Biochemist: This lysozyme from Prosthecobacter sp. offers a mostly helical surface where small nonpolar side chains lie among arginines and lysine. How does a minibinder cover the greasy parts while accommodating the charges?

The target is MPRQVNNATLELVRSFEGLYLEAYRDEAGVWTIGYGHTGFDIAGGAVKPGRKLADENEALAILRVDLDNVAKDVEKLLLIRPKAELNDNQFGALVSFAFNVGIGNLEKSALLRRLNGRDYLGTIPEFAKWNRCNGKVLRGLTRRRNAEAALFCSFPPPVISAS

The starting binder is MVEIFNNTAVILEGDMMYLARLEDGIIDLVGYKIPDDPDDDNTKVVLDVQIEMDDIEELTEELFLELVEEYK

This is the structural model for those sequences.
Amino acid sequence: MPRQVNNATLELVRSFEGLYLEAYRDEAGVWTIGYGHTGFDIAGGAVKPGRKLADENEALAILRVDLDNVAKDVEKLLLIRPKAELNDNQFGALVSFAFNVGIGNLEKSALLRRLNGRDYLGTIPEFAKWNRCNGKVLRGLTRRRNAEAALFCSFPPPVISAS
Amino acid sequence: MVEIFNNTAVILEGDMMYLARLEDGIIDLVGYKIPDDPDDDNTKVVLDVQIEMDDIEELTEELFLELVEEYK
């Protein structure tokens, strides 16, 4: 079973993408819909002008598929064994990062190199380096990288044993 | 702006990233100096202290930066 992102990751990405029920062109000229969905949808077609989603639930369903597809690509780049050594928050932070900056940027990043070397502490500040668009620091990207670093560092809630 | 997730708070001020992680009434407050070039591996730890704190949500931007100034 391919590893899936947890709900914390879904919520993080949803919070930064904004919801659009009608296709629009983003600042880079890319047709976008739902929560940051671009390119091919489930049917393999590009987002087209005039496309509409029925409601937020449809947009969330698309986002889950998008994140699961990115998660498959991220898994191919991870060298850590056993795979469970990387917890679901850490995995989700990587998937959120790759979803936003692209799998190719993750692949070539010092972030991934440090992580695959098990330098978990050195991985954290690498998120902050990816906050530019066209050479300019964007506050929205900075906030997003900070949230991904926070997710990467966070523990799941403690397990409470009933006695 | 401070981004908080569960037990962790993060802020980036200029080229300085500060991270506070709460566990058992103590935050680990770490500061990193971030080089401008993402391919530059000259990231330096410039702050690494422990502070008593009961609730990560107390870390407003103002308090976070005050703690950084006090302990740097």

Structural biologist: It lays its strands across the helices, with loops at the edges. All structures and outcomes here are computed, so real binding may differ.

Biochemist: Round one is E3S, in the binder's first strand.

Structural biologist: It is predicted to be harmless. Serine gives up the salt bridge to target R143 but hydrogen-bonds to the A147 backbone, which may compensate. The start remains the running best.

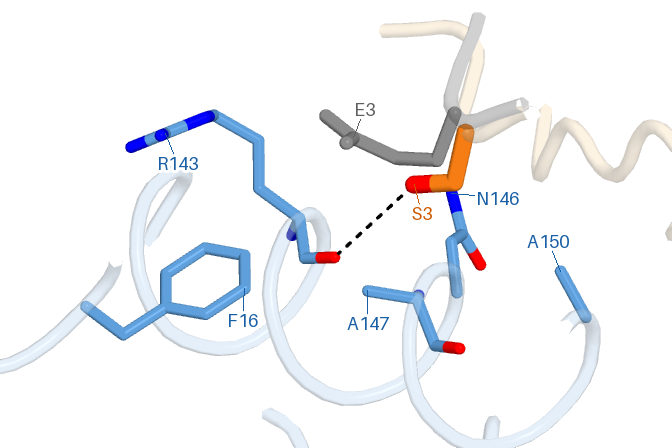
E3S near target R143, N146 and A147, with the old side chain gray, the new one orange and target residues blue. Here and below, any dashes link polar atoms that lie close in one sampled model; a bond that most other predictions lack is treated as absent in the text.

Biochemist: What about E3W, R21V, P35W and D41W together?

Structural biologist: That is predicted to be very damaging. The variant cannot be placed reliably. It removes side chains that bond to target R143 and C153 and adds bulky rings, but no single change can be blamed.

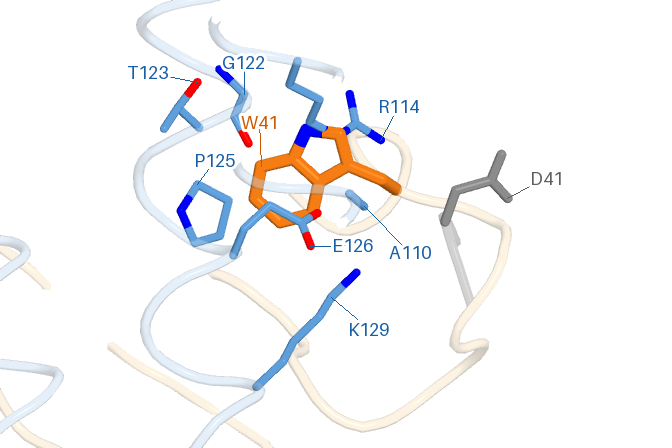
D41W, overlaid on the earlier pose, near target R114, E126 and K129.

Biochemist: And E3Q alone?

Structural biologist: It is predicted to be harmful, and the binding mode becomes uncertain. Glutamine lacks the charge that pairs with target R143, but so does serine, so that loss is an incomplete explanation.

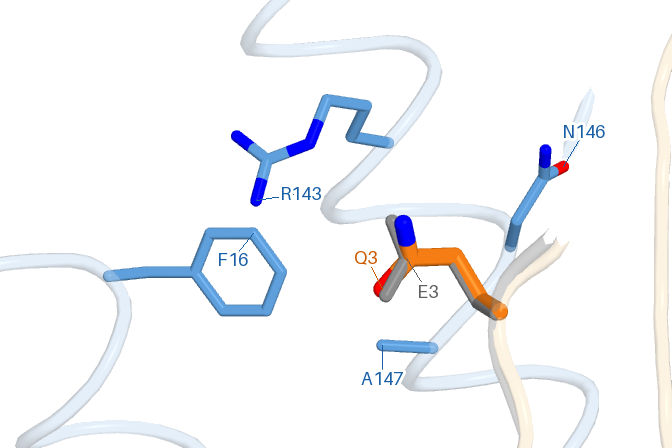
E3Q near target R143, N146 and A147.

Biochemist: How does L12V fare in the second strand?

Structural biologist: The change is predicted to be tolerated, without a gain. The shorter valine still meets target T142 and also touches N146.

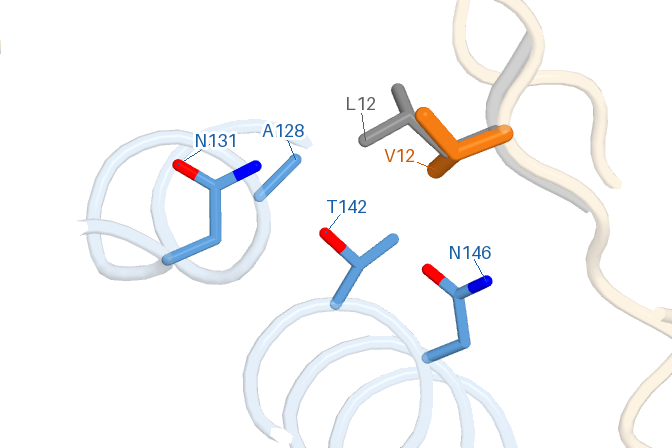
L12V near target T142 and N146.

Biochemist: Next is D41E, in a binder loop.

Structural biologist: This is predicted to be harmless. Aspartate only grazes target R114 and K129, whereas glutamate reaches A110, forms a salt bridge with R113 and makes a backbone hydrogen bond with R114. Those contacts bring no clear benefit, so D41 stays.

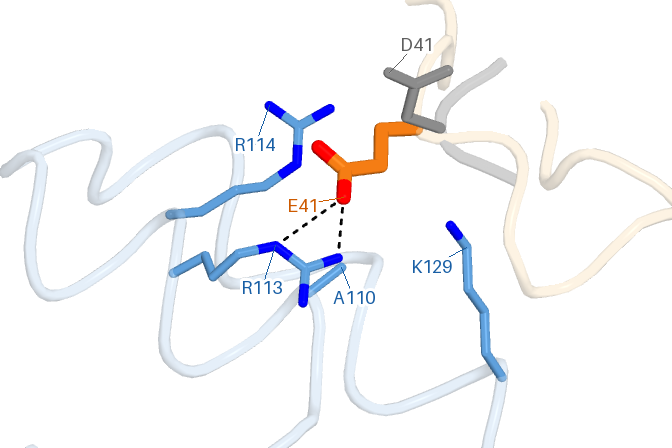
D41E near target A110, R113 and R114.

Biochemist: What comes of L19A, Y32I, P38I and D41Y?

Structural biologist: The combination is predicted to be severely harmful, leaving no dependable pose. Binder L19 normally rests against target C153, Y32 against P125 and P38 against K129. Shrinking the first two may remove nonpolar cover, though their effects are not separated.

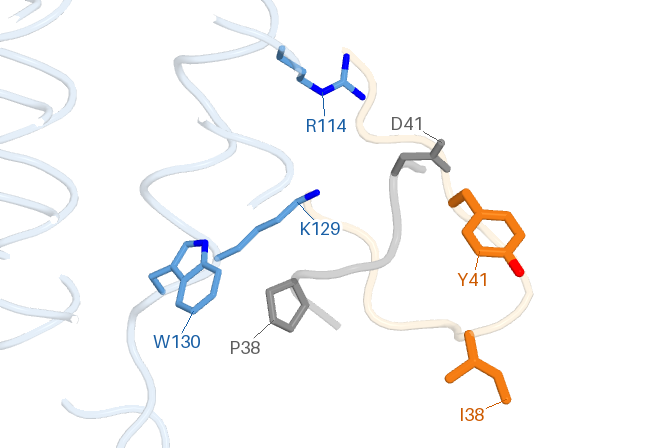
D41Y and P38I, overlaid on the earlier pose, near target R114, K129 and W130.

Biochemist: And N7Y, in the loop between the first two strands?

Structural biologist: It is predicted to be damaging, with the binder's position left in doubt. Asparagine hydrogen-bonds to the backbone of target F155, but that bond also disappears in round one at no cost. Perhaps tyrosine suits this short turn poorly.

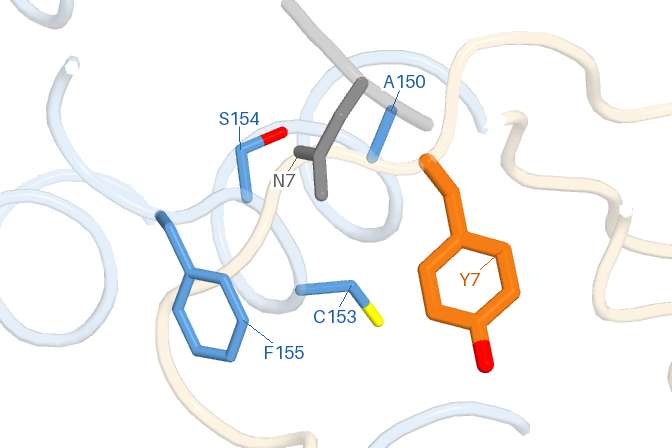
N7Y, overlaid on the earlier pose, near target S154 and F155.

Biochemist: What does M17Q do in the third strand?

Structural biologist: Glutamine is predicted to be tolerated. Methionine lies against target I124, P125 and A128, while its polar replacement merely brushes them, so close contact here seems dispensable. The running best is unchanged.

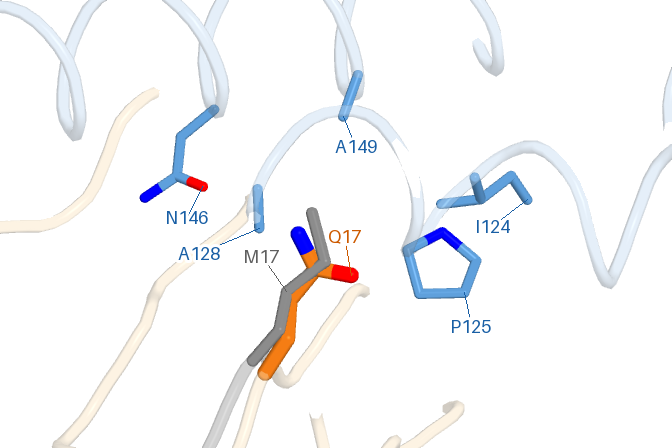
M17Q near target I124, P125 and A128.

Biochemist: Now take L19Q, Y32D, D37A and D41N.

Structural biologist: Together they are predicted to be highly damaging, and no trustworthy complex emerges. Binder D37 and D41 only skim the target, so I suspect the polar replacements facing C153 and P125, without being able to isolate them.

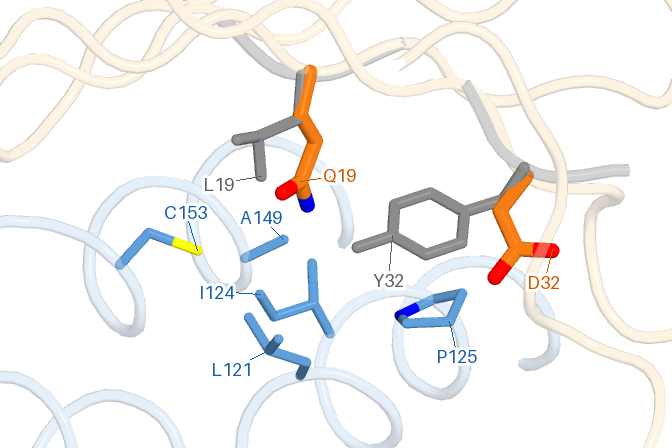
Y32D and L19Q, overlaid on the earlier pose, near target I124, P125 and C153.

Biochemist: What about M1D, at the binder's amino terminus?

Structural biologist: It is predicted to be strongly advantageous. Methionine simply leans on target R143. Aspartate keeps that contact and adds a salt bridge with R139, and an acid beside these arginines plausibly explains the gain. This becomes the running best.

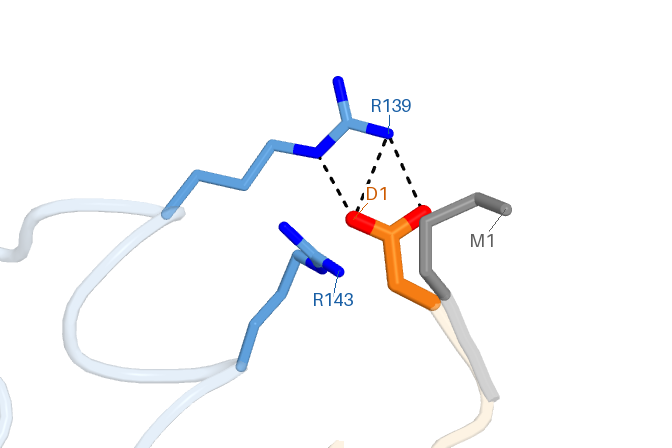
M1D near target R139 and R143.

Biochemist: On that background come T8V, I11G, M17L and E23V.

Structural biologist: The set is predicted to be helpful. Binder V8 extends threonine's contact with target A150 to C153 and S154, perhaps because a methyl fits there better than a hydroxyl. L17 still meets P125 and A128, V23 still meets F155, and position 11 remains marginal. Credit cannot be divided, and all four enter the running best.

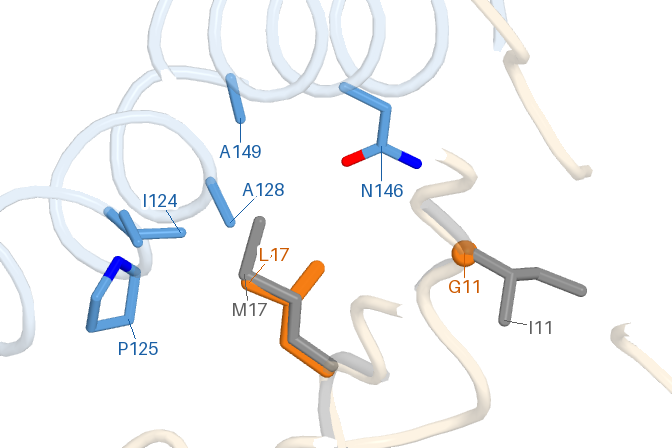
M17L and I11G near target P125, A128 and N146.

Biochemist: Then V8Y, L17Y, R21Y and D41Y?

Structural biologist: These are predicted to be very harmful. No pose is convincing. The rings may crowd the interface, and they replace both R21, which bonds to target C153, and D41, which by now pairs with R113.

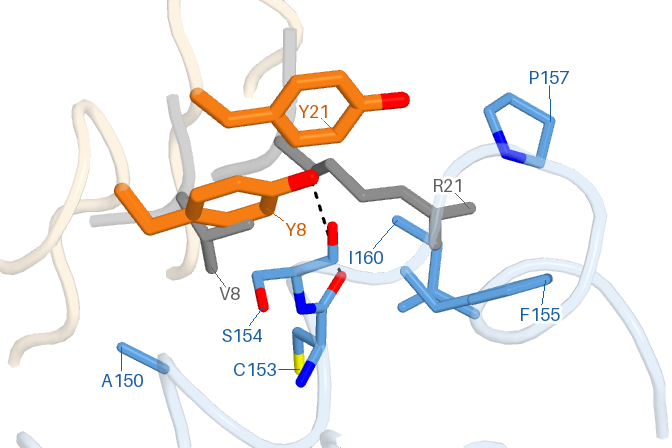
V8Y and R21Y, overlaid on the earlier pose, near target A150, C153 and F155.

Biochemist: How about L63I, in the binder's helix?

Structural biologist: That is predicted to be harmless but is not kept. Neither side chain makes lasting contact with the target.

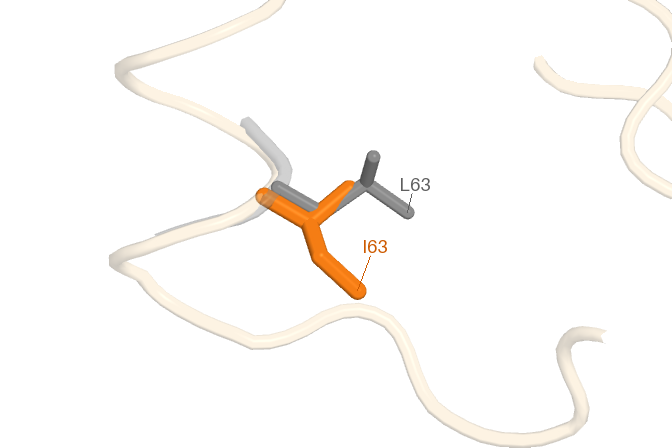
L63I, with no target residue close enough to draw.

Biochemist: And R21L by itself, in the third strand?

Structural biologist: Leucine is predicted to be severely damaging. Arginine hydrogen-bonds to the backbone of target C153 and lies against F155, whereas leucine hardly reaches C153. Binder N6 also loses its bond to F155. Arginine's length and hydrogen-bond donors seem to secure this edge.

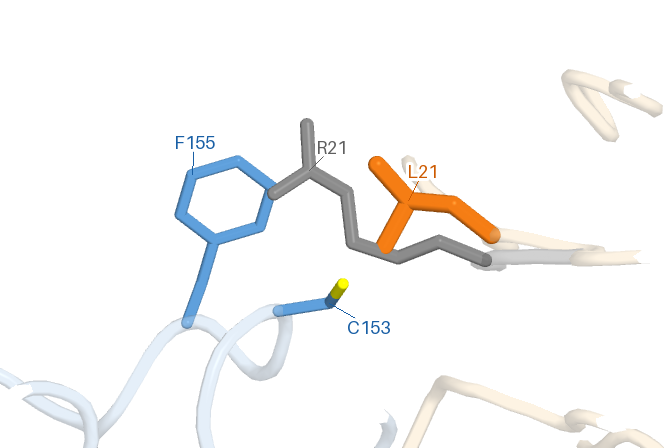
R21L near target C153 and F155.

Biochemist: What happens with L12I?

Structural biologist: It is predicted to be harmful. Isoleucine trades target T142 for N146, while binder D1 loses some contact with R139 and L17 leaves P125. Valine, also branched near the backbone, keeps T142 in the earlier background, so holding that contact may matter more than branching.

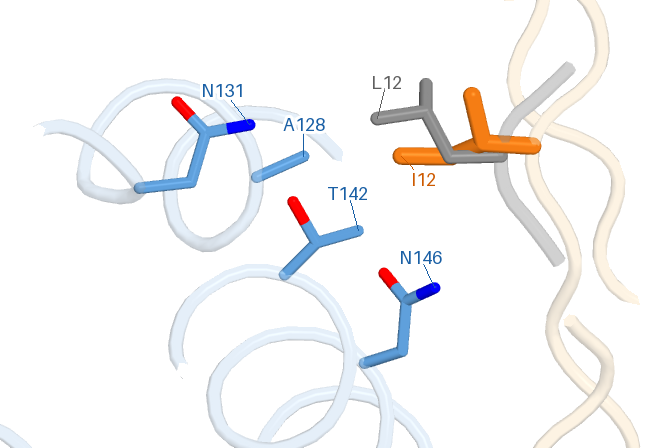
L12I near target T142 and N146.

Biochemist: And E3M, F5I, N6R and L17K?

Structural biologist: This group is predicted to be highly harmful. Binder M3 loses the salt bridge to target R143, I5 shifts from A8 and S154 toward A147 and A150, and R6 drops the bond to F155. K17 keeps leucine's contacts, but R21 lets go of the C153 backbone. Added positive charge may also suit this basic surface poorly; the causes remain entangled.

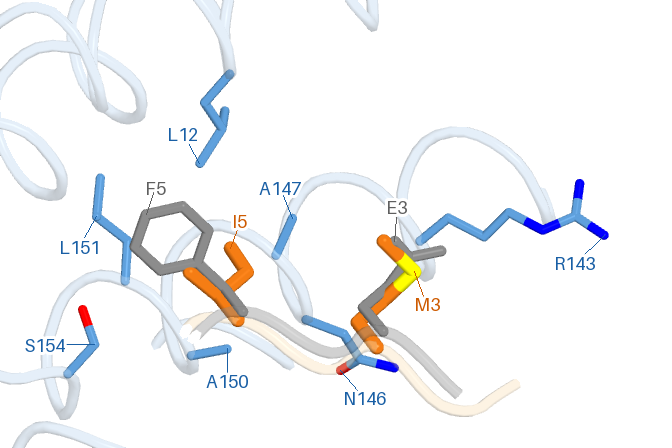
E3M and F5I near target R143, A147, A150 and L151.

Biochemist: Which design comes out best overall?

Structural biologist: The one from round eleven, carrying M1D, T8V, I11G, M17L and E23V. It is predicted to be far better than the start, with a confidently modelled interface.

Its sequence is DVEIFNNVAVGLEGDMLYLARLVDGIIDLVGYKIPDDPDDDNTKVVLDVQIEMDDIEELTEELFLELVEEYK

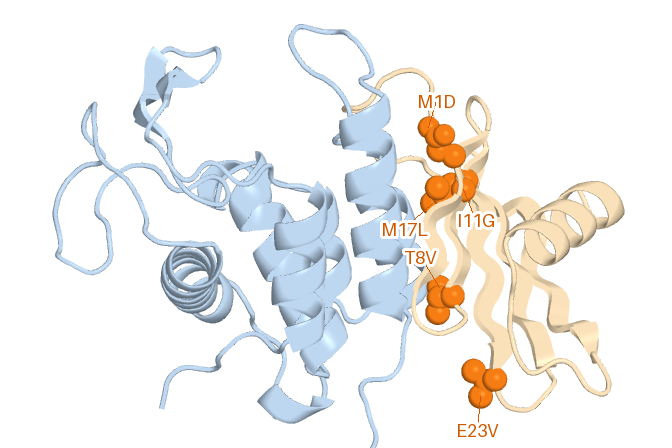
The final complex, with the target pale blue, the binder pale orange and side chains that differ from the start as orange spheres.

Biochemist: So what does this target want from a binder?

Structural biologist: The predictions favor an acid at binder position 1, beside target R139 and R143, and arginine at 21, reaching the C153 backbone and F155. Position 3 takes glutamate or serine, and position 12 a side chain that holds T142, such as leucine or valine. Between the polar anchors, the favored design sets binder F5, V8, V10 and L19 against the nonpolar stretch from target A149 to C153, and Y32 against L121, I124 and P125, though none of these is tested alone. Positions 17 and 41 allow some variation.

The predictions argue against glutamine at 3, tyrosine at 7, isoleucine at 12 and leucine at 21. They also disfavor combinations that introduce several large rings or strip the nonpolar cover from 19 and 32.